Variants of a minibinder against an antibiotic biosynthesis monooxygenase

The starting design was a 92-residue minibinder that laid its second helix across helices and strands of its target, an antibiotic biosynthesis monooxygenase from Actinomycetes. Every structure and binding effect described here was computed, and none was measured.

Target sequence: MIILINRFTVTGPADQFEQVFVGTSEFFRRAPGHLRNRLLKVSDAPTAYVNIAEWSDMESLQKAIRQPEFDPHAQQLRALATAEPTVCEVVGEWFGEQA

Starting binder sequence: SKFTEKELEPYKGVDPAWVMIEALYWIYRLRKLFPNDPLLKELFELAKQTKKHGEGNEPSDTKIAYDLYQKIKKKVKKELKAKGVPGADDDN

Backbone model:
């Protein structure tokens, strides 16, 4: 499993960015190997968002972003924000005792 | 800009974050098989430069990021081929 951490600095309307991001997430959730993603607002930076995306492997992420159907989603997001992706491997995971 | 309008036209509308993910994929292919390969130090420095330009919103930033990504890809393909890895010339 790999984790994509993609920080966005929003340069357009934030509500429009969140709306476009819903459409982008609907595309990714249908892609093979997508496990889940969460779009976060940074609490002390009103223009900053973080997407945390879980993928089965690096190959699955690469295949998803190479799909031509992704291109209009990417273009819409970059019209509204800059992006700073980081790709991580999980080296440890702990769950709380409260279920 | 360092580039003419003709040189920049193919990069209008290209997402430099996507370029960065492609560069990281190629470094990952080498690192996973050969985690101690001395080429990795150079590739990590190229990835930093790719990221720096991938954060820009100008077509010139995207072109520079793409050229750096292609340099990374070429270096990894050559190294995998030299190590006898099957499919080293494949883009997948």
């Amino acid at each position: 499993m790999i984790i994509l951490i993609n920080r966005f600095t929003v340069t357009g309307p934030a509500d429009q960015f969140e709306q476009v991001f819903v459409g982008t997430s609907e595309f990714f959730r249908r892609a093979p190997g997508h496990l889940r993603n969460r779009l976060l607002k940074v609490s002390d930076a009103p223009t900053a968002y973080v997407n945390i995306a879980e993928w089965s492997d690096m190959e699955s992420l690469q295949k998803a972003i190479r799909q031509p159907e992704f291109d209009p989603h990417a273009q819409q997001l970059r019209a509204l924000a800059t992006a700073e992706p980081t790709v991580c491997e999980v080296v440890g995971e702990w769950f709380g005792e409260q279920a | 800009s360092k580039f003419t309008e003709k040189e920049l036209e193919p990069y209008k509308g290209v997402d430099p974050a996507w370029v960065m993910i492609e560069a990281l994929y190629w470094i990952y292919r080498l690192r996973k098989l050969f985690p101690n390969d001395p080429l990795l130090k150079e590739l990590f420095e190229l990835a930093k430069q790719t990221k720096k330009h991938g954060e820009g919103n100008e077509p010139s930033d995207t072109k520079i990021a793409y050229d750096l990504y292609q340099k990374i890809k070429k270096k990894v393909k050559k190294e995998l081929k030299a190590k006898g890895v099957p499919g080293a010339d494949d883009d997948n």

At the centre, binder Ile21 sat among target Leu4, Leu61, Ile65 and Pro85. Binder Trp18, Tyr25 and Tyr28 faced the target helix running from Met58 to Arg66, while binder Ala17, Met20 and Leu24 covered the strand carrying Pro85 and Val87. Salt bridges joined binder Asp15, Glu22 and Arg31 to target Arg78, Arg66 and Glu89, respectively. Each mutant was compared with the parent, meaning the best design up to that point.

K51M replaced a lysine in the binder's third helix that only grazed target Pro85 and Thr86. The mutant ranked lower and was set aside. It could not be placed reliably on the target, so the cause was uncertain, though the lysine's polar tip may have mattered more than its light contact suggested.

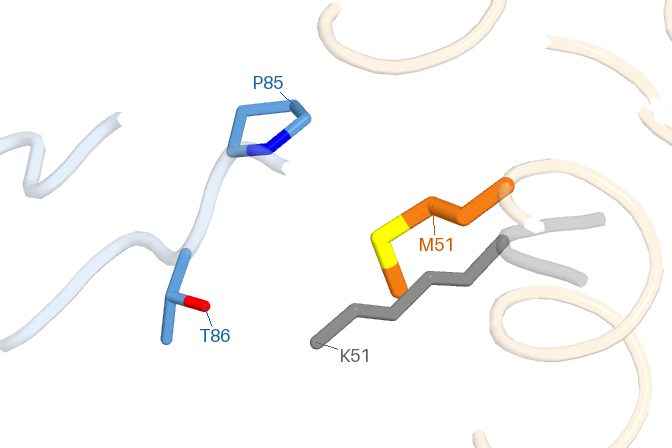
K51M beside target Pro85 and Thr86, with the old side chain in gray, the new one in orange and target residues in blue. These views use one predicted model apiece and draw its polar contacts as dashes; the description keeps to bonds found in a majority of the models.

D91L altered the binder's tail, where the backbone of Asp91 hydrogen-bonded to target Arg66. Predicted affinity stayed about the same, and the parent was kept. The leucine found no lasting contact, which suggested that this bond contributed little.

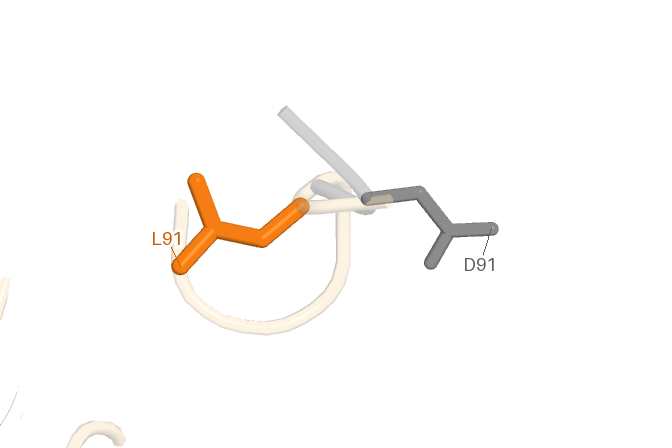
D91L, with the old binder laid onto the new pose and no target residue near enough to draw.

E22R reversed the charge of a second-helix glutamate that formed a salt bridge with target Arg66. The change was predicted to be harmless, but was not carried forward. Two positive charges now lay close together. New hydrogen bonds, from the binder's Gly13 backbone to target Gln75 and from binder Tyr28 to target Glu89, may have offset the cost.

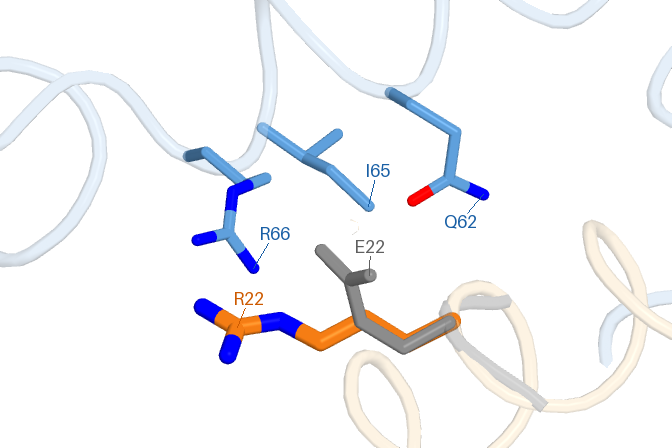
E22R with target Gln62, Ile65 and Arg66.

N92Q lengthened the binder's terminal residue, another hydrogen-bond partner of target Arg66. This mutant ranked level with the parent, which stayed. The glutamine only brushed target Gln62 and Arg66, and the backbone bond from binder Asp91 also disappeared. Again the tail appeared to bear little load.

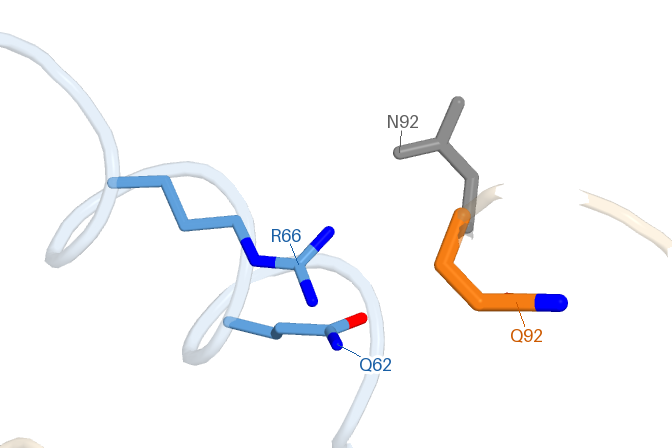
N92Q with target Gln62 and Arg66.

I21S+L24R changed two hydrophobic residues of the second helix: Ile21, nestled against target Leu4, Leu61, Ile65 and Pro85, and Leu24, resting on target Val87. The pair was predicted to bind far worse and was dropped. No dependable binding arrangement emerged. Shrinking one side chain and charging the other plausibly spoiled the nonpolar face, but their effects could not be separated.

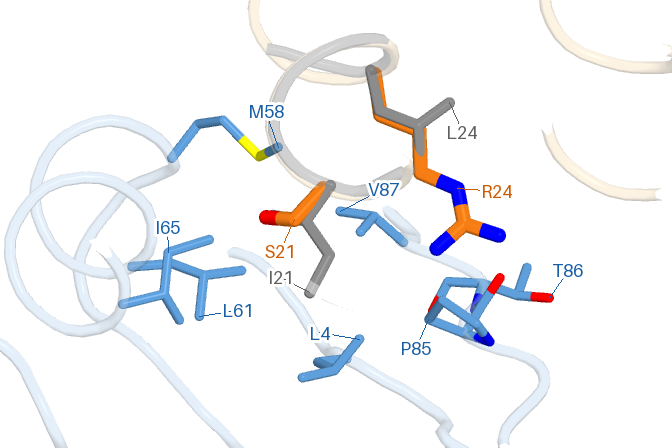
I21S+L24R laid onto the parent's pose, with target Leu4, Met58, Leu61, Ile65, Pro85, Thr86 and Val87.

I21T put a smaller, branched side chain in place of the isoleucine in that same hydrophobic patch. The modelled interaction was essentially unchanged, and the parent remained. Thr21 reached only target Ile65. Full coverage of the patch was apparently unnecessary, perhaps because threonine preserved enough of isoleucine's shape near the backbone.

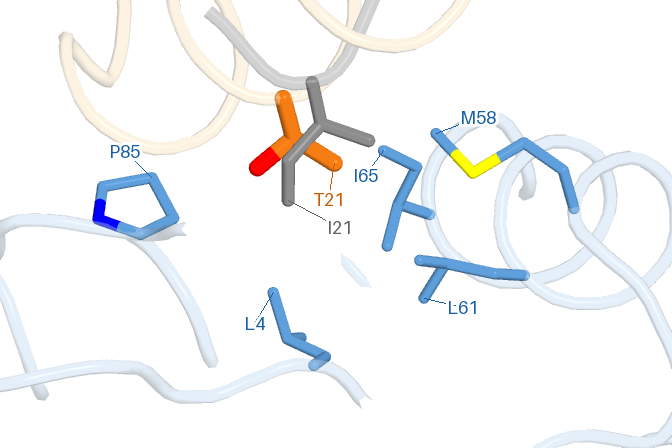
I21T with target Leu4, Met58, Leu61, Ile65 and Pro85.

Y28F removed the hydroxyl from a second-helix tyrosine lying against target Met58. The ranking hardly moved, so tyrosine was retained. Phenylalanine touched target Met58, Val87 and Glu89, while binder Asp91 lost its bond to target Arg66. In this parent, the ring alone seemed sufficient.

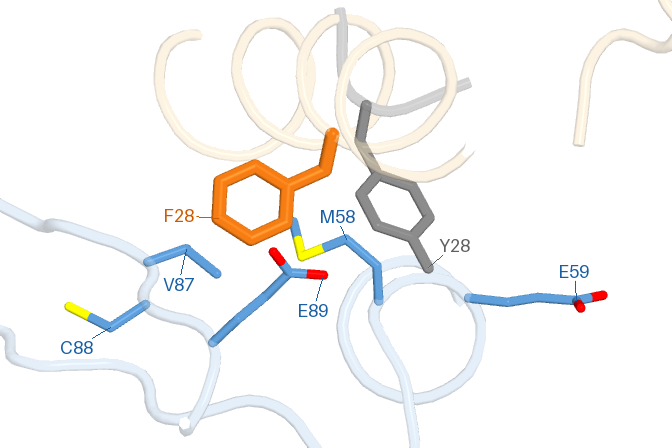
Y28F with target Met58, Glu59, Val87, Cys88 and Glu89.

W18M exchanged a tryptophan early in the second helix that leaned on target Ile65 and hydrogen-bonded to its backbone. The mutant was predicted to bind about as well as the parent and was not adopted. Methionine gave up the bond but contacted both Ile65 and Phe70 of the target, so flexible nonpolar packing may have made up the difference.

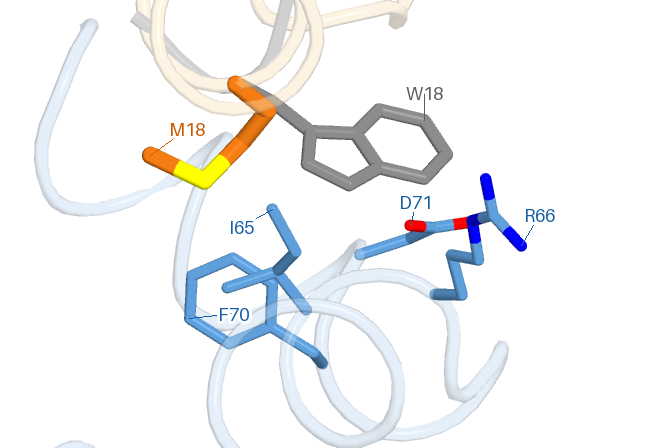
W18M with target Ile65, Arg66, Phe70 and Asp71.

G56T added a side chain in the loop after the third helix, where the glycine backbone hydrogen-bonded to target Arg78. Predicted affinity increased greatly, and this mutant became the parent. Thr56 itself lost that bond and only skimmed target Thr82. The new contacts lay elsewhere, at target Glu59, which gained packing and a hydrogen bond from binder Tyr28 and a salt bridge from binder Lys32. The effect was probably indirect: threonine allows fewer backbone shapes than glycine and may have altered how the binder settled.

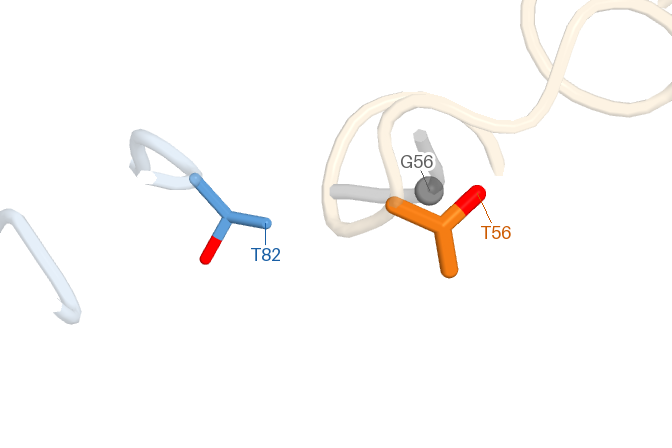
G56T with target Thr82.

M20L swapped the second-helix methionine that rested on target Pro85 for a branched residue. The modelled interaction became much weaker, and the change was discarded. Leucine scarcely reached the proline. Binder Trp18 and Tyr28 lost their hydrogen bonds to target Ile65 and Glu59, and binder Ile21 came away from target Leu4. Methionine's reach and flexibility likely helped seat the whole helix.

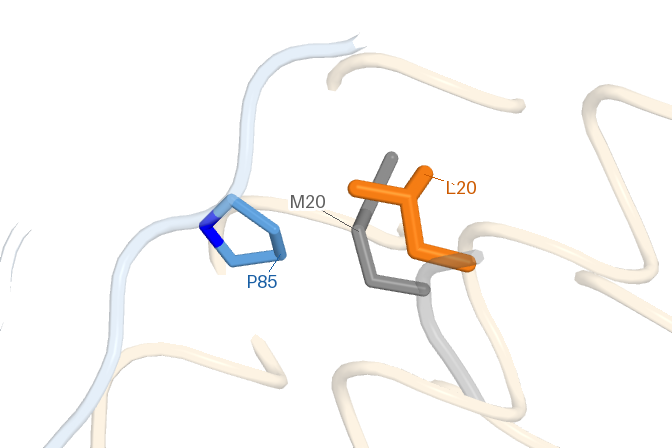
M20L with target Pro85.

Y25I took away a second-helix ring that lay across target Met58, Glu59 and Gln62. The change was predicted to be neutral and was not kept. Isoleucine contacted target Met58, Leu61 and Gln62. Binder Glu22 picked up target Gln62 and binder Leu24 reached target Thr86, while binder Ala17 and Tyr28 let go of target Pro85 and Glu59. These gains and losses may have cancelled.

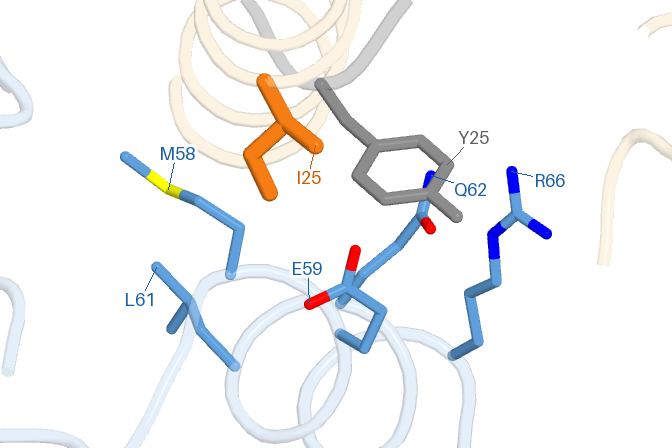
Y25I with target Met58, Glu59, Leu61, Gln62 and Arg66.

D15N+I21Q combined a change in the loop before the second helix, where Asp15 now touched target Ala74, with one at the isoleucine in the central hydrophobic patch. The mutant ranked far below the parent. Asn15 bonded to the backbone of target Ala74 and touched Arg78, but Gln21 held only target Ile65 and Pro85, and binder Leu24 lost target Val87. New hydrogen bonds elsewhere did not compensate. Burying glutamine's amide may have cost more than burying the compact threonine, although the lost charge at binder position 15 could also have contributed.

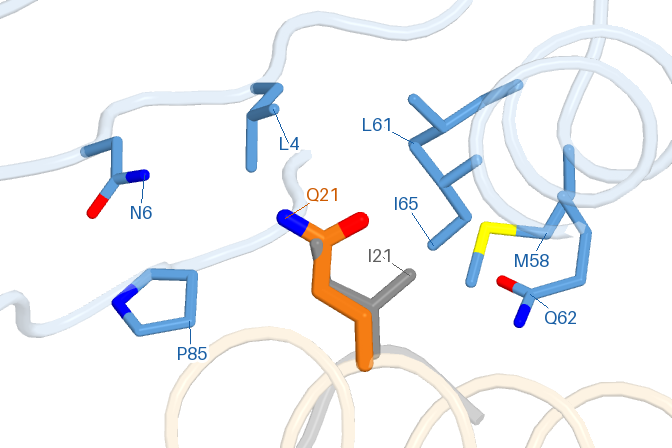
I21Q with target Leu4, Asn6, Met58, Leu61, Gln62, Ile65 and Pro85.

K12H changed a first-helix lysine whose backbone hydrogen-bonded to target Arg78 in this parent. Predicted affinity held steady, and lysine stayed. Histidine made the same bond, as might be expected of a contact that did not use the side chain.

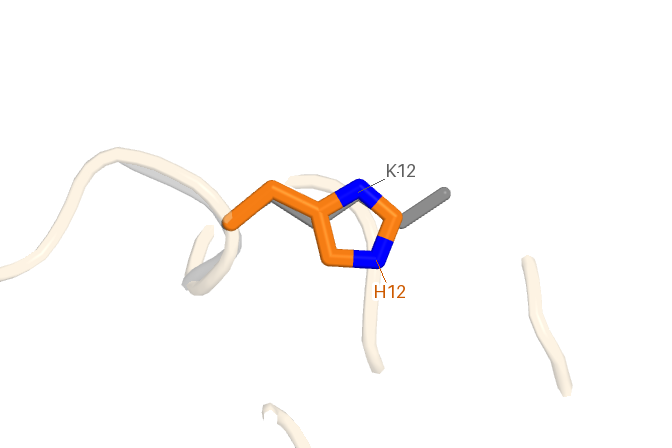
K12H, with no target residue near enough to draw.

E22W placed a large aromatic group where the binder's glutamate paired with target Arg66. It was predicted to be very harmful and went no further. Tryptophan lay against target Ile65 and Arg66, and binder Asn57 gained a bond to target Arg78. However, the salt bridge was gone, as were binder Trp18's bond to target Ile65 and binder Tyr28's contacts with target Glu59. Since arginine had been tolerated here in the earlier parent, rigid bulk seemed a likelier cause than the missing negative charge.

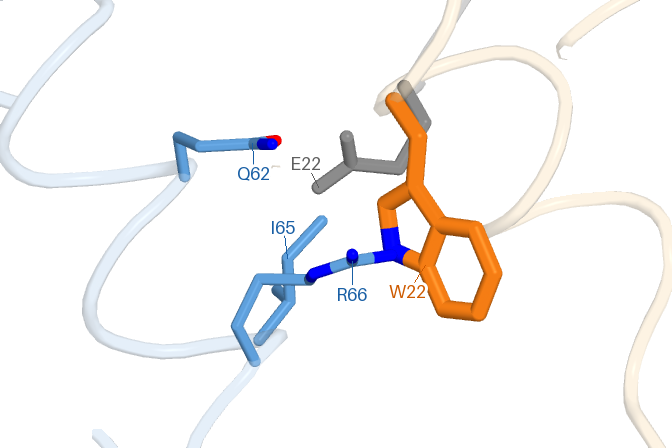
E22W with target Gln62, Ile65 and Arg66.

L24M gave the binder a longer, unbranched side chain over target Val87. This mutant ranked alongside the parent and did not replace it. Methionine kept that contact and added target Thr86, so a little more nonpolar coverage of the strand seemed to offer no advantage.

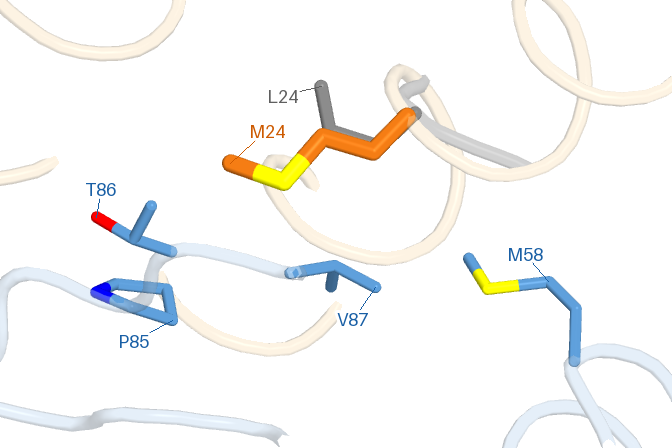
L24M with target Met58, Pro85, Thr86 and Val87.

D15G stripped the side chain from the loop aspartate next to target Ala74. Predicted affinity decreased, and aspartate was retained. Glycine made only glancing contact with target Arg78. Although binder Ala17, Trp18 and Glu22 found new partners, binder Tyr28 and Lys32 both lost target Glu59. A looser loop, or the loss of a negative charge near the target's arginine, may have shifted the helix that followed.

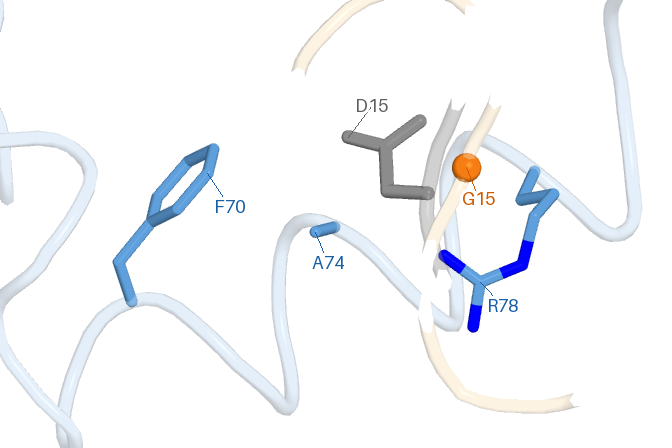
D15G with target Phe70, Ala74 and Arg78.

L24Q+E55R changed the leucine on target Val87 together with a third-helix glutamate that sat against the similarly charged target Glu84. The modelled interaction got stronger, and the mutant became the parent, with G56T still in place. Gln24 stayed against target Val87 and hydrogen-bonded to the backbone of both Pro85 and Val87, while Arg55 formed a salt bridge with target Glu84. Binder Asp15 also regained its bridge to target Arg78, though some contacts with target Glu59 and Pro85 were lost. Satisfying the strand's backbone and turning repulsion into attraction were both plausible benefits, but neither change was made alone.

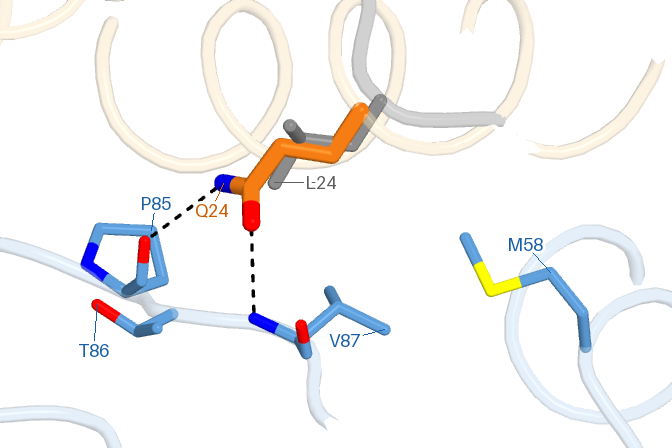
L24Q with target Met58, Pro85, Thr86 and Val87.

Q24L+Y25W restored leucine in place of the glutamine bonded to the target strand and enlarged the neighbouring tyrosine, which touched target Met58 and Gln62. This combination was predicted to bind worse, leaving the parent in place. Leu24 kept target Val87 but could not make the backbone bonds, and Trp25 reached the same residues as tyrosine had. Among other shifts, binder Asp15 and Pro16 lost their hold on target Arg78. The result fitted a useful role for glutamine, though tryptophan's bulk could also have been responsible.

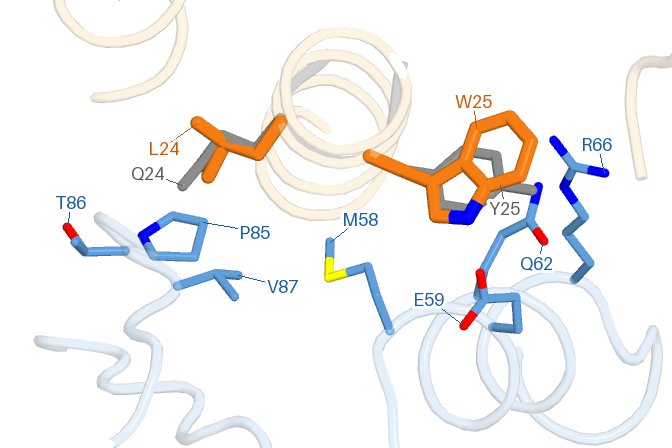
Q24L+Y25W with target Met58, Glu59, Gln62, Arg66, Pro85, Thr86 and Val87.

R55Y replaced the third-helix arginine that lay against target Glu84 and paired with its charge. The mutant ranked lower, so arginine stayed. Tyrosine still touched the glutamate and hydrogen-bonded to it. However, binder Lys51 lost the bonds it made in the parent to target Thr86 and the Pro85 backbone, and binder Asp15 lost its bridge to target Arg78. A neutral hydrogen bond appeared to be a poor substitute for a charge pair here.

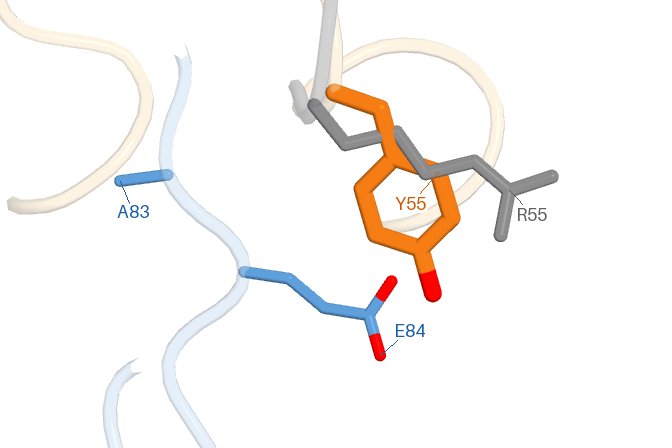
R55Y with target Ala83 and Glu84.

The best design overall was L24Q+E55R+G56T, which ranked far above the start and had a confidently predicted interface.

Its sequence: SKFTEKELEPYKGVDPAWVMIEAQYWIYRLRKLFPNDPLLKELFELAKQTKKHGRTNEPSDTKIAYDLYQKIKKKVKKELKAKGVPGADDDN

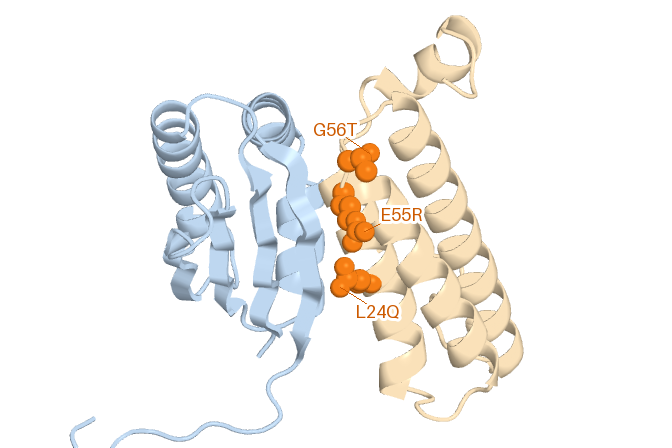
The whole final complex, with the target in pale blue, the binder in pale orange and side chains that differ from the start as orange spheres.

Against this target, the predictions favored a helix with a nonpolar centre over target Leu61, Ile65 and Pro85. On the binder, that meant a long, flexible methionine at position 20 and a compact branched residue, isoleucine or threonine, at 21. Along target Glu84 to Val87, they favored polar partners from the binder: Gln24 and Lys51 bonding to the strand, and a positive Arg55 facing the glutamate. The largest predicted gain came from threonine in place of glycine at binder position 56, probably through the shape of the loop. Binder positions 18, 25 and 28 accepted other hydrophobic side chains, and the tail tolerated both changes tried.

The predictions disfavored leucine at binder position 20 and tryptophan at 22 strongly, and also glycine at 15, methionine at 51 and tyrosine in place of arginine at 55. Serine or glutamine at 21, arginine at 24 and tryptophan at 25 also looked best avoided, although each was seen only alongside another change.